# Fitting an antibody to a Fur family regulator

How can an antibody grip a surface where positive and negative charges sit beside small hydrophobic patches? This site on a Fur family transcriptional regulator from Desulfovibrio vulgaris poses that problem, since burying a charge without a partner is costly. All structures and outcomes here are computed, not measured: each effect comes from comparing predicted interfaces.

Target: MNAREQLDAHGVEATPRRLAVLEGLAAFPHAPTAPELLEEVRKTVHLDKVTLYRTLDLLVEAGIVGRHPGGDGLLRYCLVHEETRPFHAHFYCTRCRRMSCLPATSTIPPRPEGLAEGMTAERVEVRFDGICNHCGDAPSSGSDSQSGSTTPARRPDTHGAPRP

Starting antibody Fv: VH: QVQLQQPGAELVKPGASVKLSCKASGYNLTISFMHWVKQRPGRGLEWIGRIFPGRGSTAYNEKFKSKATLTVDKPSSTAYMALSSLTSADSAVYYCARVNVGDADEFFYWGQGTTLTVSS VL: QAVVTQESALTTSPGETVTLTCRSSTGAVANRYVANWVQEKPDHLFTGLIGGTNHREPGVPARFSGSLIGDKAALTITGGQTEDEAIYFCALSHSFRLVFGGGTKLTVL

Folding the sequences together gives this model.
């Protein structure tokens, strides 16, 4: 479904800026941040930062775009379309900071057992934080096999466990 | 042509709840934002929250998050604000205001307001 | 959160130009907000004047204009008239959330 069809399906008027934002989102293989998207959209239309955020806010309210914090707290944006319904999770790479939309499933995550009586869950989000396949294939930088020995350097930080 | 109809007054007792209405005509309710605003004498205007009727998504001023609930009935083109656990501090005039959002403009259309009196 | 500040009162005369301002405690208006201006006349009659910072609403007289001046939003009435005596509220919009200023009472003598 192209950008105009997405806008029409949600009752949003198709303006050049709204089309450029949706087409810009589709150009990324991952969920971009607003600055990344602004740079892409500016290749085709004049758009200032305030107007971009207002356009994104409208598209999120209309249900056309998803807005999700990554593990760094910065917001990322993705298209909501048939391949992401009824539910999909996100993967945030702690090394490269990219966030990807995982393939949708036909099953919504089960209701958690801890919801108190009278609580109504209106939305579920799932994000996995970890190391993406690209960063996992990269050569090890600290090299190596030094399994914590670094010397007894005890502290940087993760003494723990799979360390945290 | 855009009109927002609100009842002129509501009288309720402390501790009760009330549901204030805002009936829209002259535009498609589902494609604009509906805001709710409180006015008390000498205290200016306070934004309570807003709803996007198409999906029913809402945002609230934190001050009102436990006080107000915004809903919409699409068939009747009517937006509602429910206020709970009323006290005398809730006595005020309450407005609905529609906002059309273009690429660069935001145009506001105001209702006439409902005067809510919370009295024992 | 943000505090939006306006002059509490201004006085002008018919034919004069007057500028009302609107400032945010969280920084320059131009960096974060869309500014909107609303007129309140007696009996709680609210009329939108300016939306999107500088766009005059339909039917609003051309003497009303919106702009940014330094860190502030501004409403300018060029050649004010006696019927312009009213209270003027600024509403700063971010992510379709609003914060109102305290309003400026404009007296036209």

Numbering is sequential along each chain. Antibody residues are marked VH or VL, and all others belong to the target. Each design is built on and compared with the incumbent, the best so far.

## 1. What if we put leucine in place of VH Gly54, tyrosine in place of VL Arg32 and aspartate in place of VL Ser93?

Prediction: affinity increases greatly, and this becomes the incumbent.

None of the old residues had a steady contact. Now VH Leu54 in CDR-H2 rests against Ala62, VL Tyr32 in CDR-L1 grazes Val50 and Thr158, and VL Asp93 in CDR-L3 forms a salt bridge with Arg54. The pose shifts: Arg54 loses a hydrogen bond to the VH Asp103 backbone but gains packing and a salt bridge from VH Glu106. Two carboxylates plausibly suit this arginine, though no mutation can take sole credit here.

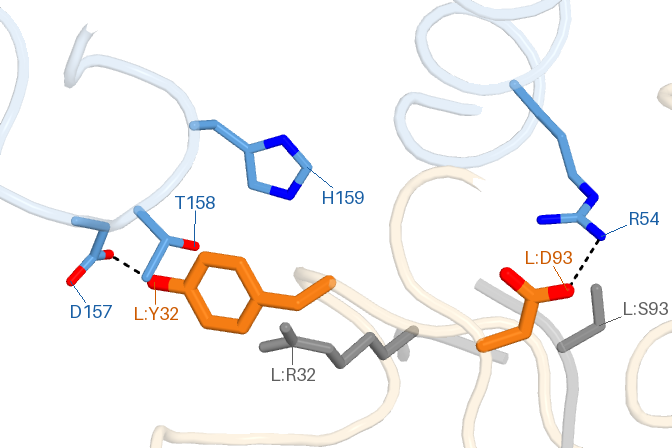
VL Arg32 to tyrosine and VL Ser93 to aspartate with Arg54 and Thr158, old side chains in gray, new in orange and target residues in blue. The close-ups each come from a single predicted structure, whose polar contacts are dashed; some don't hold up in repeat predictions, and the text doesn't count them.

## 2. What about threonine in place of VH Arg55?

Prediction: the mutation is harmless but no real help, so the incumbent stays.

The shorter CDR-H2 side chain keeps Ala62 but loses Gly63 and a hydrogen bond to the Glu61 backbone. VH Phe52 also leaves Leu58. New contacts may compensate: VH Thr30 bonds to the Glu13 backbone, and VH Ile31 meets Val12 and Leu58.

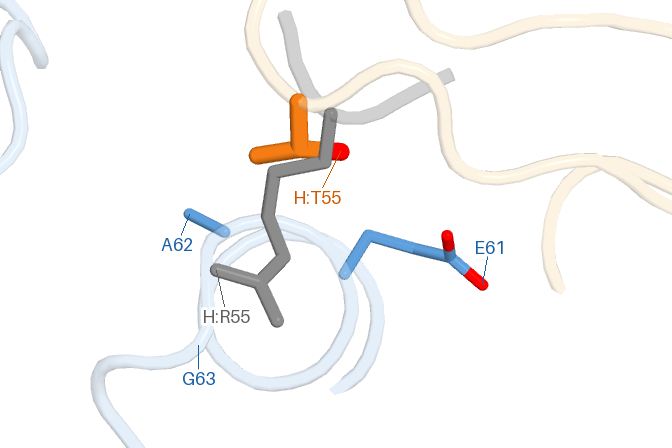
VH Arg55 to threonine, with Glu61, Ala62 and Gly63.

## 3. How about tyrosine in place of VH Arg50, tryptophan in place of VH Leu54 and asparagine in place of VL His94?

Prediction: affinity decreases sharply.

In CDR-H2, VH Tyr50 only brushes Glu61, where arginine made a salt bridge. VH Trp54 trades Ala62 for packing on His10 and Gly11 and a hydrogen bond to the His10 backbone. VL position 94 has no steady contact either way. The lost charge pair is a likely, though unisolated, cause.

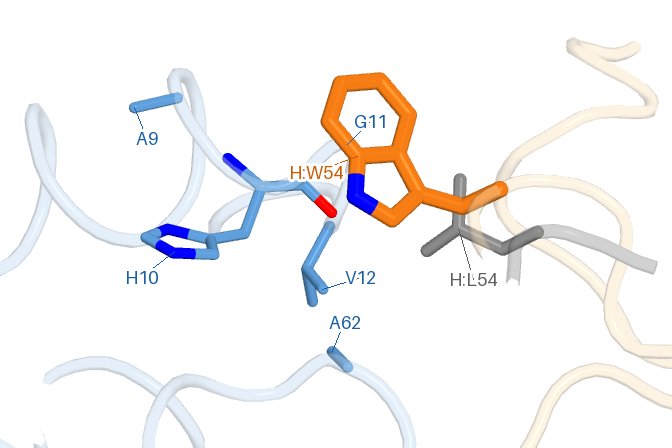
VH Leu54 to tryptophan, with His10, Gly11 and Ala62.

## 4. What follows from tyrosine in place of VH Arg55, asparagine in place of VH Asp103 and leucine in place of VL Asp93?

Prediction: together they are very harmful.

No reliable pose emerges, so the new contacts are unknown. Previously VH Arg55 bonded to the Glu61 backbone, VH Asp103 in CDR-H3 lay against Thr15, and VL Asp93 paired with Arg54. Removing two negative charges beside an arginine-rich surface may be the trouble.

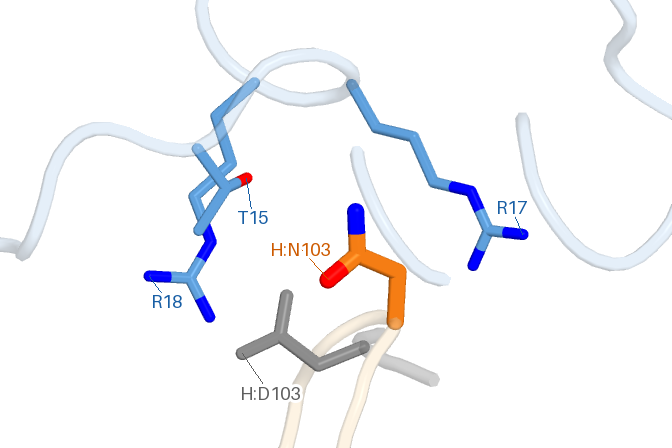
VH Asp103 to asparagine, laid onto the earlier pose, with Thr15, Arg17 and Arg18.

## 5. What about glycine in place of VL Ala30, and aspartate in place of both VL Asn31 and VL His94?

Prediction: affinity is essentially unchanged, and the incumbent stays.

The two CDR-L1 positions skim Lys49 and Val50 before and after, and VL Asp94 finds no steady partner. Neither new acid makes a salt bridge, which suggests that negative charge needs precise placement.

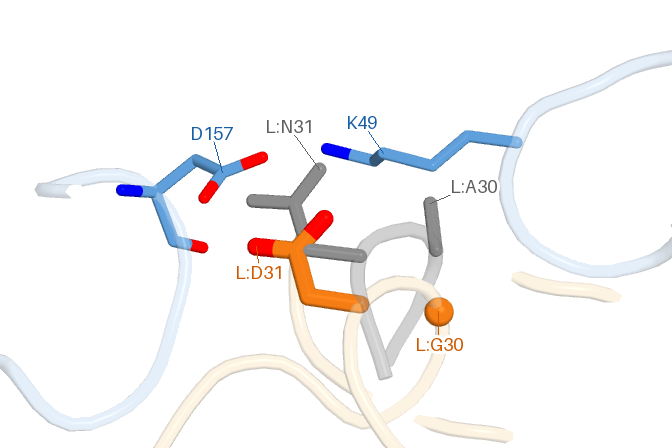
VL Asn31 to aspartate and VL Ala30 to glycine, with Lys49.

## 6. What does asparagine in place of VL Asp93 do?

Prediction: this single mutation is very harmful.

The salt bridge with Arg54 disappears, and no steady contact replaces it. Asparagine has nearly the shape of aspartate but is neutral, so the charge itself appears to matter.

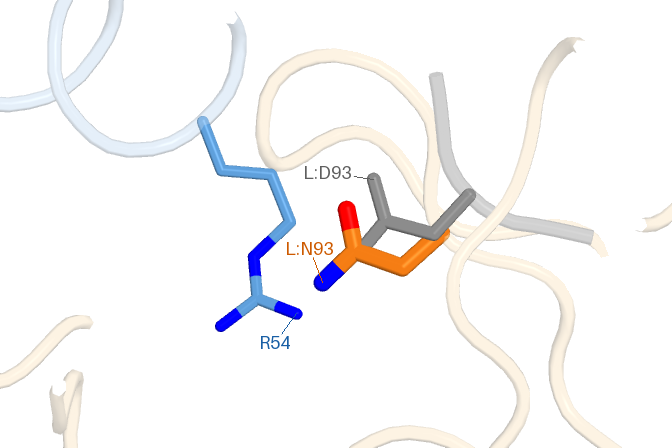
VL Asp93 to asparagine, with Arg54.

## 7. What if we use arginine in place of VH Phe52, glycine in place of VH Leu54 and asparagine in place of VL Tyr32?

Prediction: affinity decreases steeply.

VH Arg52 gains a salt bridge with Glu61 and hydrogen bonds to the His10 and Gly11 backbones, but lacks the ring's contact with Leu58. The other two positions lose their contacts, as do VH Arg55 with the Glu61 backbone and VL Ser95 with Asp57. The new polar bonds apparently cannot repay these losses.

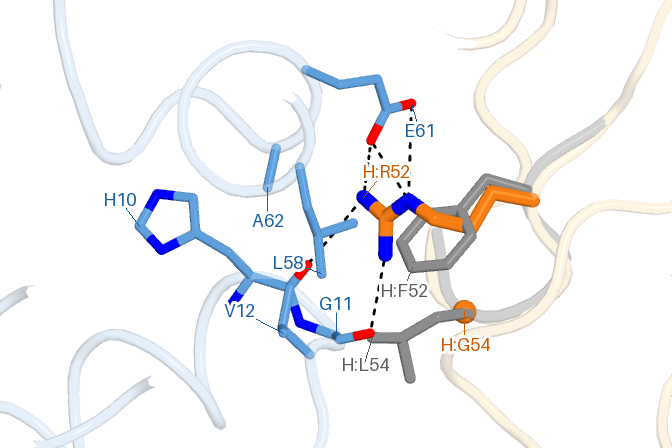
VH Phe52 to arginine and VH Leu54 to glycine, the old binder laid onto the new pose, with His10, Gly11, Leu58, Glu61 and Ala62.

## 8. How does valine in place of VH Phe33 fare?

Prediction: the mutation is harmful.

The CDR-H1 ring lay against Glu61, which valine does not steadily reach. VH Phe52 also loses Leu58 and Ala62, so the larger side chain may support its aromatic neighbour.

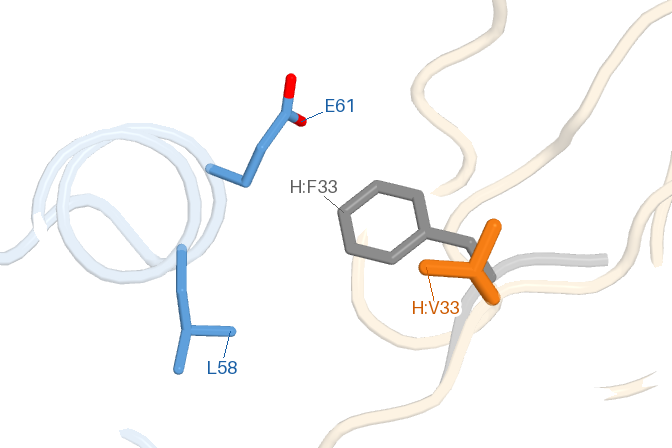
VH Phe33 to valine, with Leu58 and Glu61.

## 9. What about glutamate in place of VH Gly102, and glutamine in place of both VH Glu106 and VL Asn31?

Prediction: a large decrease in affinity follows.

In CDR-H3, VH Gln106 loses both the packing and the salt bridge with Arg54. VH Glu102 merely grazes Thr15 and Arg18, where glycine grazed Arg17, and VL position 31 stays peripheral. Neutralizing a partner of Arg54 is the likeliest cause, though it is not tested alone.

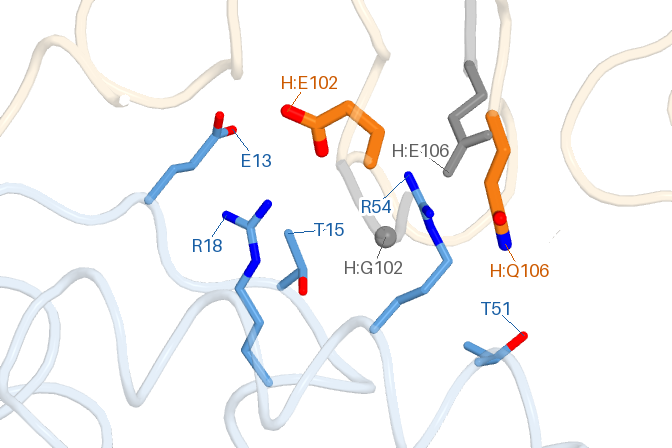
VH Gly102 to glutamate and VH Glu106 to glutamine, with Thr15, Arg18 and Arg54.

## 10. What happens with tryptophan in place of VL Phe96?

Prediction: affinity decreases.

Both rings sit against Arg54 and Asp57 from CDR-L3, but VH Glu106 stops packing on Arg54. The bulkier ring may disturb the fit around that arginine.

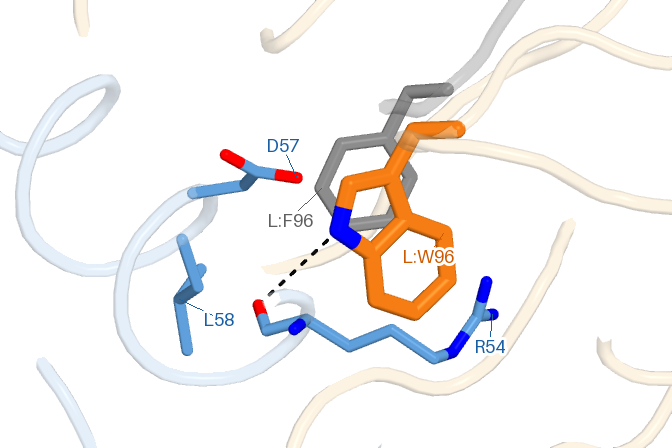
VL Phe96 to tryptophan, with Arg54, Asp57 and Leu58.

## 11. What if we try glutamine in place of VH Phe33, proline in place of VH Ser57 and tyrosine in place of VL Phe96?

Prediction: the combination is severely harmful.

The complex has no trustworthy pose. The old VH residues gave Glu61 packing and a hydrogen bond, while VL Phe96 covered Arg54 and Asp57. Proline cannot donate that bond and the other two add polarity, but the blame cannot be divided.

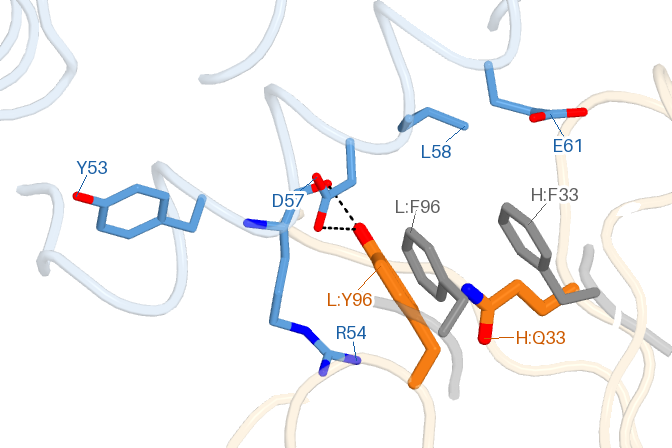
VL Phe96 to tyrosine and VH Phe33 to glutamine, with Arg54, Asp57, Leu58 and Glu61.

## 12. What comes of tyrosine in place of VL Asp93?

Prediction: affinity decreases greatly.

The antibody cannot be placed with confidence. Like asparagine, tyrosine lacks the charge that paired with Arg54, and its bulk may add to the problem.

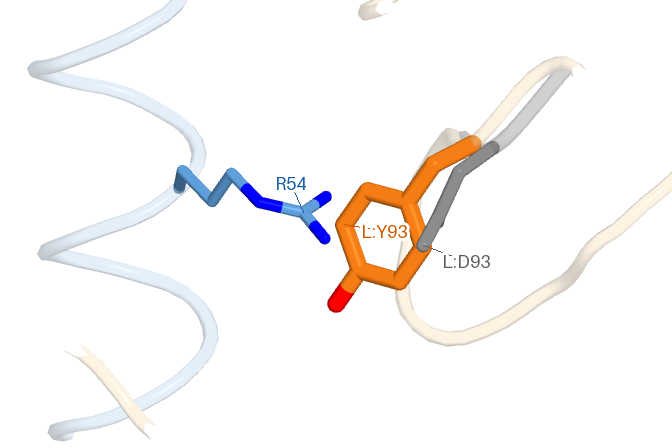
VL Asp93 to tyrosine, laid onto the earlier pose, with Arg54.

## 13. What does threonine in place of VH Ser57 do?

Prediction: the mutation is helpful, giving a new incumbent.

This CDR-H2 hydroxyl keeps its hydrogen bond to Glu61, and VH Ile31 gains packing on Leu58. The added methyl group may steady the loop, but the contacts do not fully explain the gain.

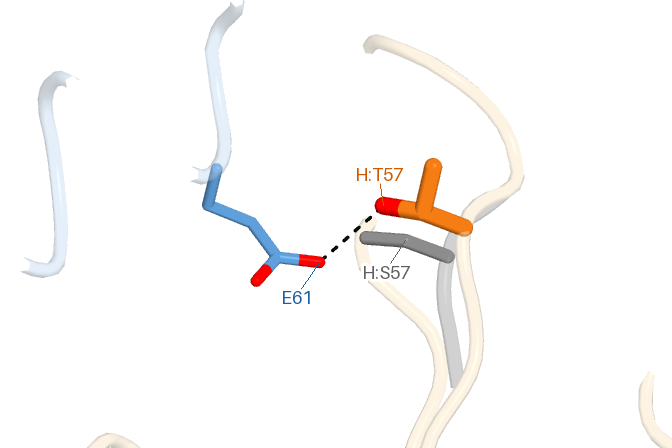
VH Ser57 to threonine, with Glu61.

## 14. How about leucine in place of VH Phe33, aspartate in place of VL Asn31 and lysine in place of VL Ser95?

Prediction: the set is strongly harmful.

VH Leu33 loses Leu58 and Glu61, echoing valine, and VL Asp31 loses faint contacts with Lys49 and Val50. VL Lys95 only brushes Arg54 and Asp57, where serine hydrogen-bonded to Asp57. The salt bridge from VH Arg50 to Glu61 also breaks, so both target acids seem less well served.

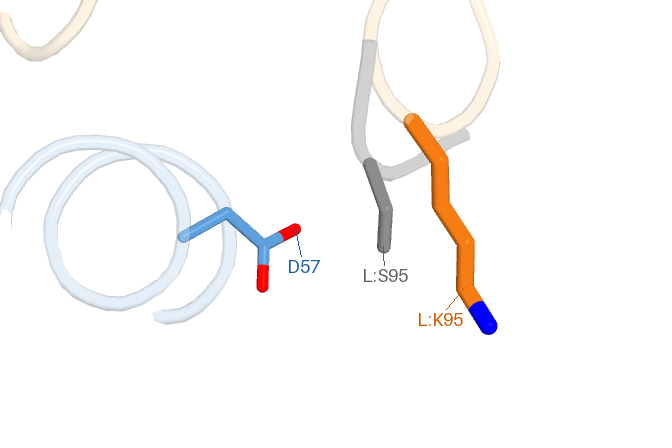
VL Ser95 to lysine, with Asp57.

## What this target wants

Design 13 is the best overall, carrying VH Leu54, VH Thr57, VL Tyr32 and VL Asp93. Its predicted affinity is far above that of the start, with moderate confidence in the modelled interface.

Final antibody: VH: QVQLQQPGAELVKPGASVKLSCKASGYNLTISFMHWVKQRPGRGLEWIGRIFPLRGTTAYNEKFKSKATLTVDKPSSTAYMALSSLTSADSAVYYCARVNVGDADEFFYWGQGTTLTVSS VL: QAVVTQESALTTSPGETVTLTCRSSTGAVANYYVANWVQEKPDHLFTGLIGGTNHREPGVPARFSGSLIGDKAALTITGGQTEDEAIYFCALDHSFRLVFGGGTKLTVL

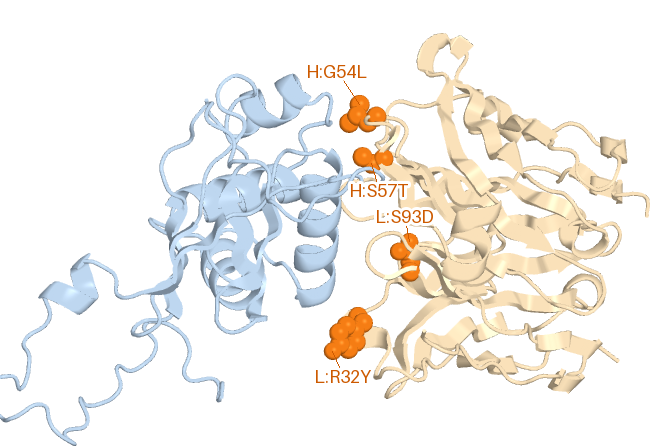
The final complex, with the target pale blue, the antibody pale orange and side chains that differ from the start as orange spheres.

The predictions favor acids around Arg54: aspartate at VL 93, the best-supported requirement, and probably glutamate at VH 106. For Glu61 they favor arginine at VH 50 and a small hydroxyl at VH 57, preferably threonine. Phenylalanines at VH 33, VH 52 and VL 96 cover the helix from Arg54 to Ala62, while VL Ser95 bonds to Asp57 and VH Asp103 to Thr15.

VH 55 and the VL positions 30, 31 and 94 appear more tolerant. The predictions argue against neutralizing the partners of Arg54, shrinking VH Phe33 or enlarging VL Phe96, and they show no gain from extra acids that lack a partner.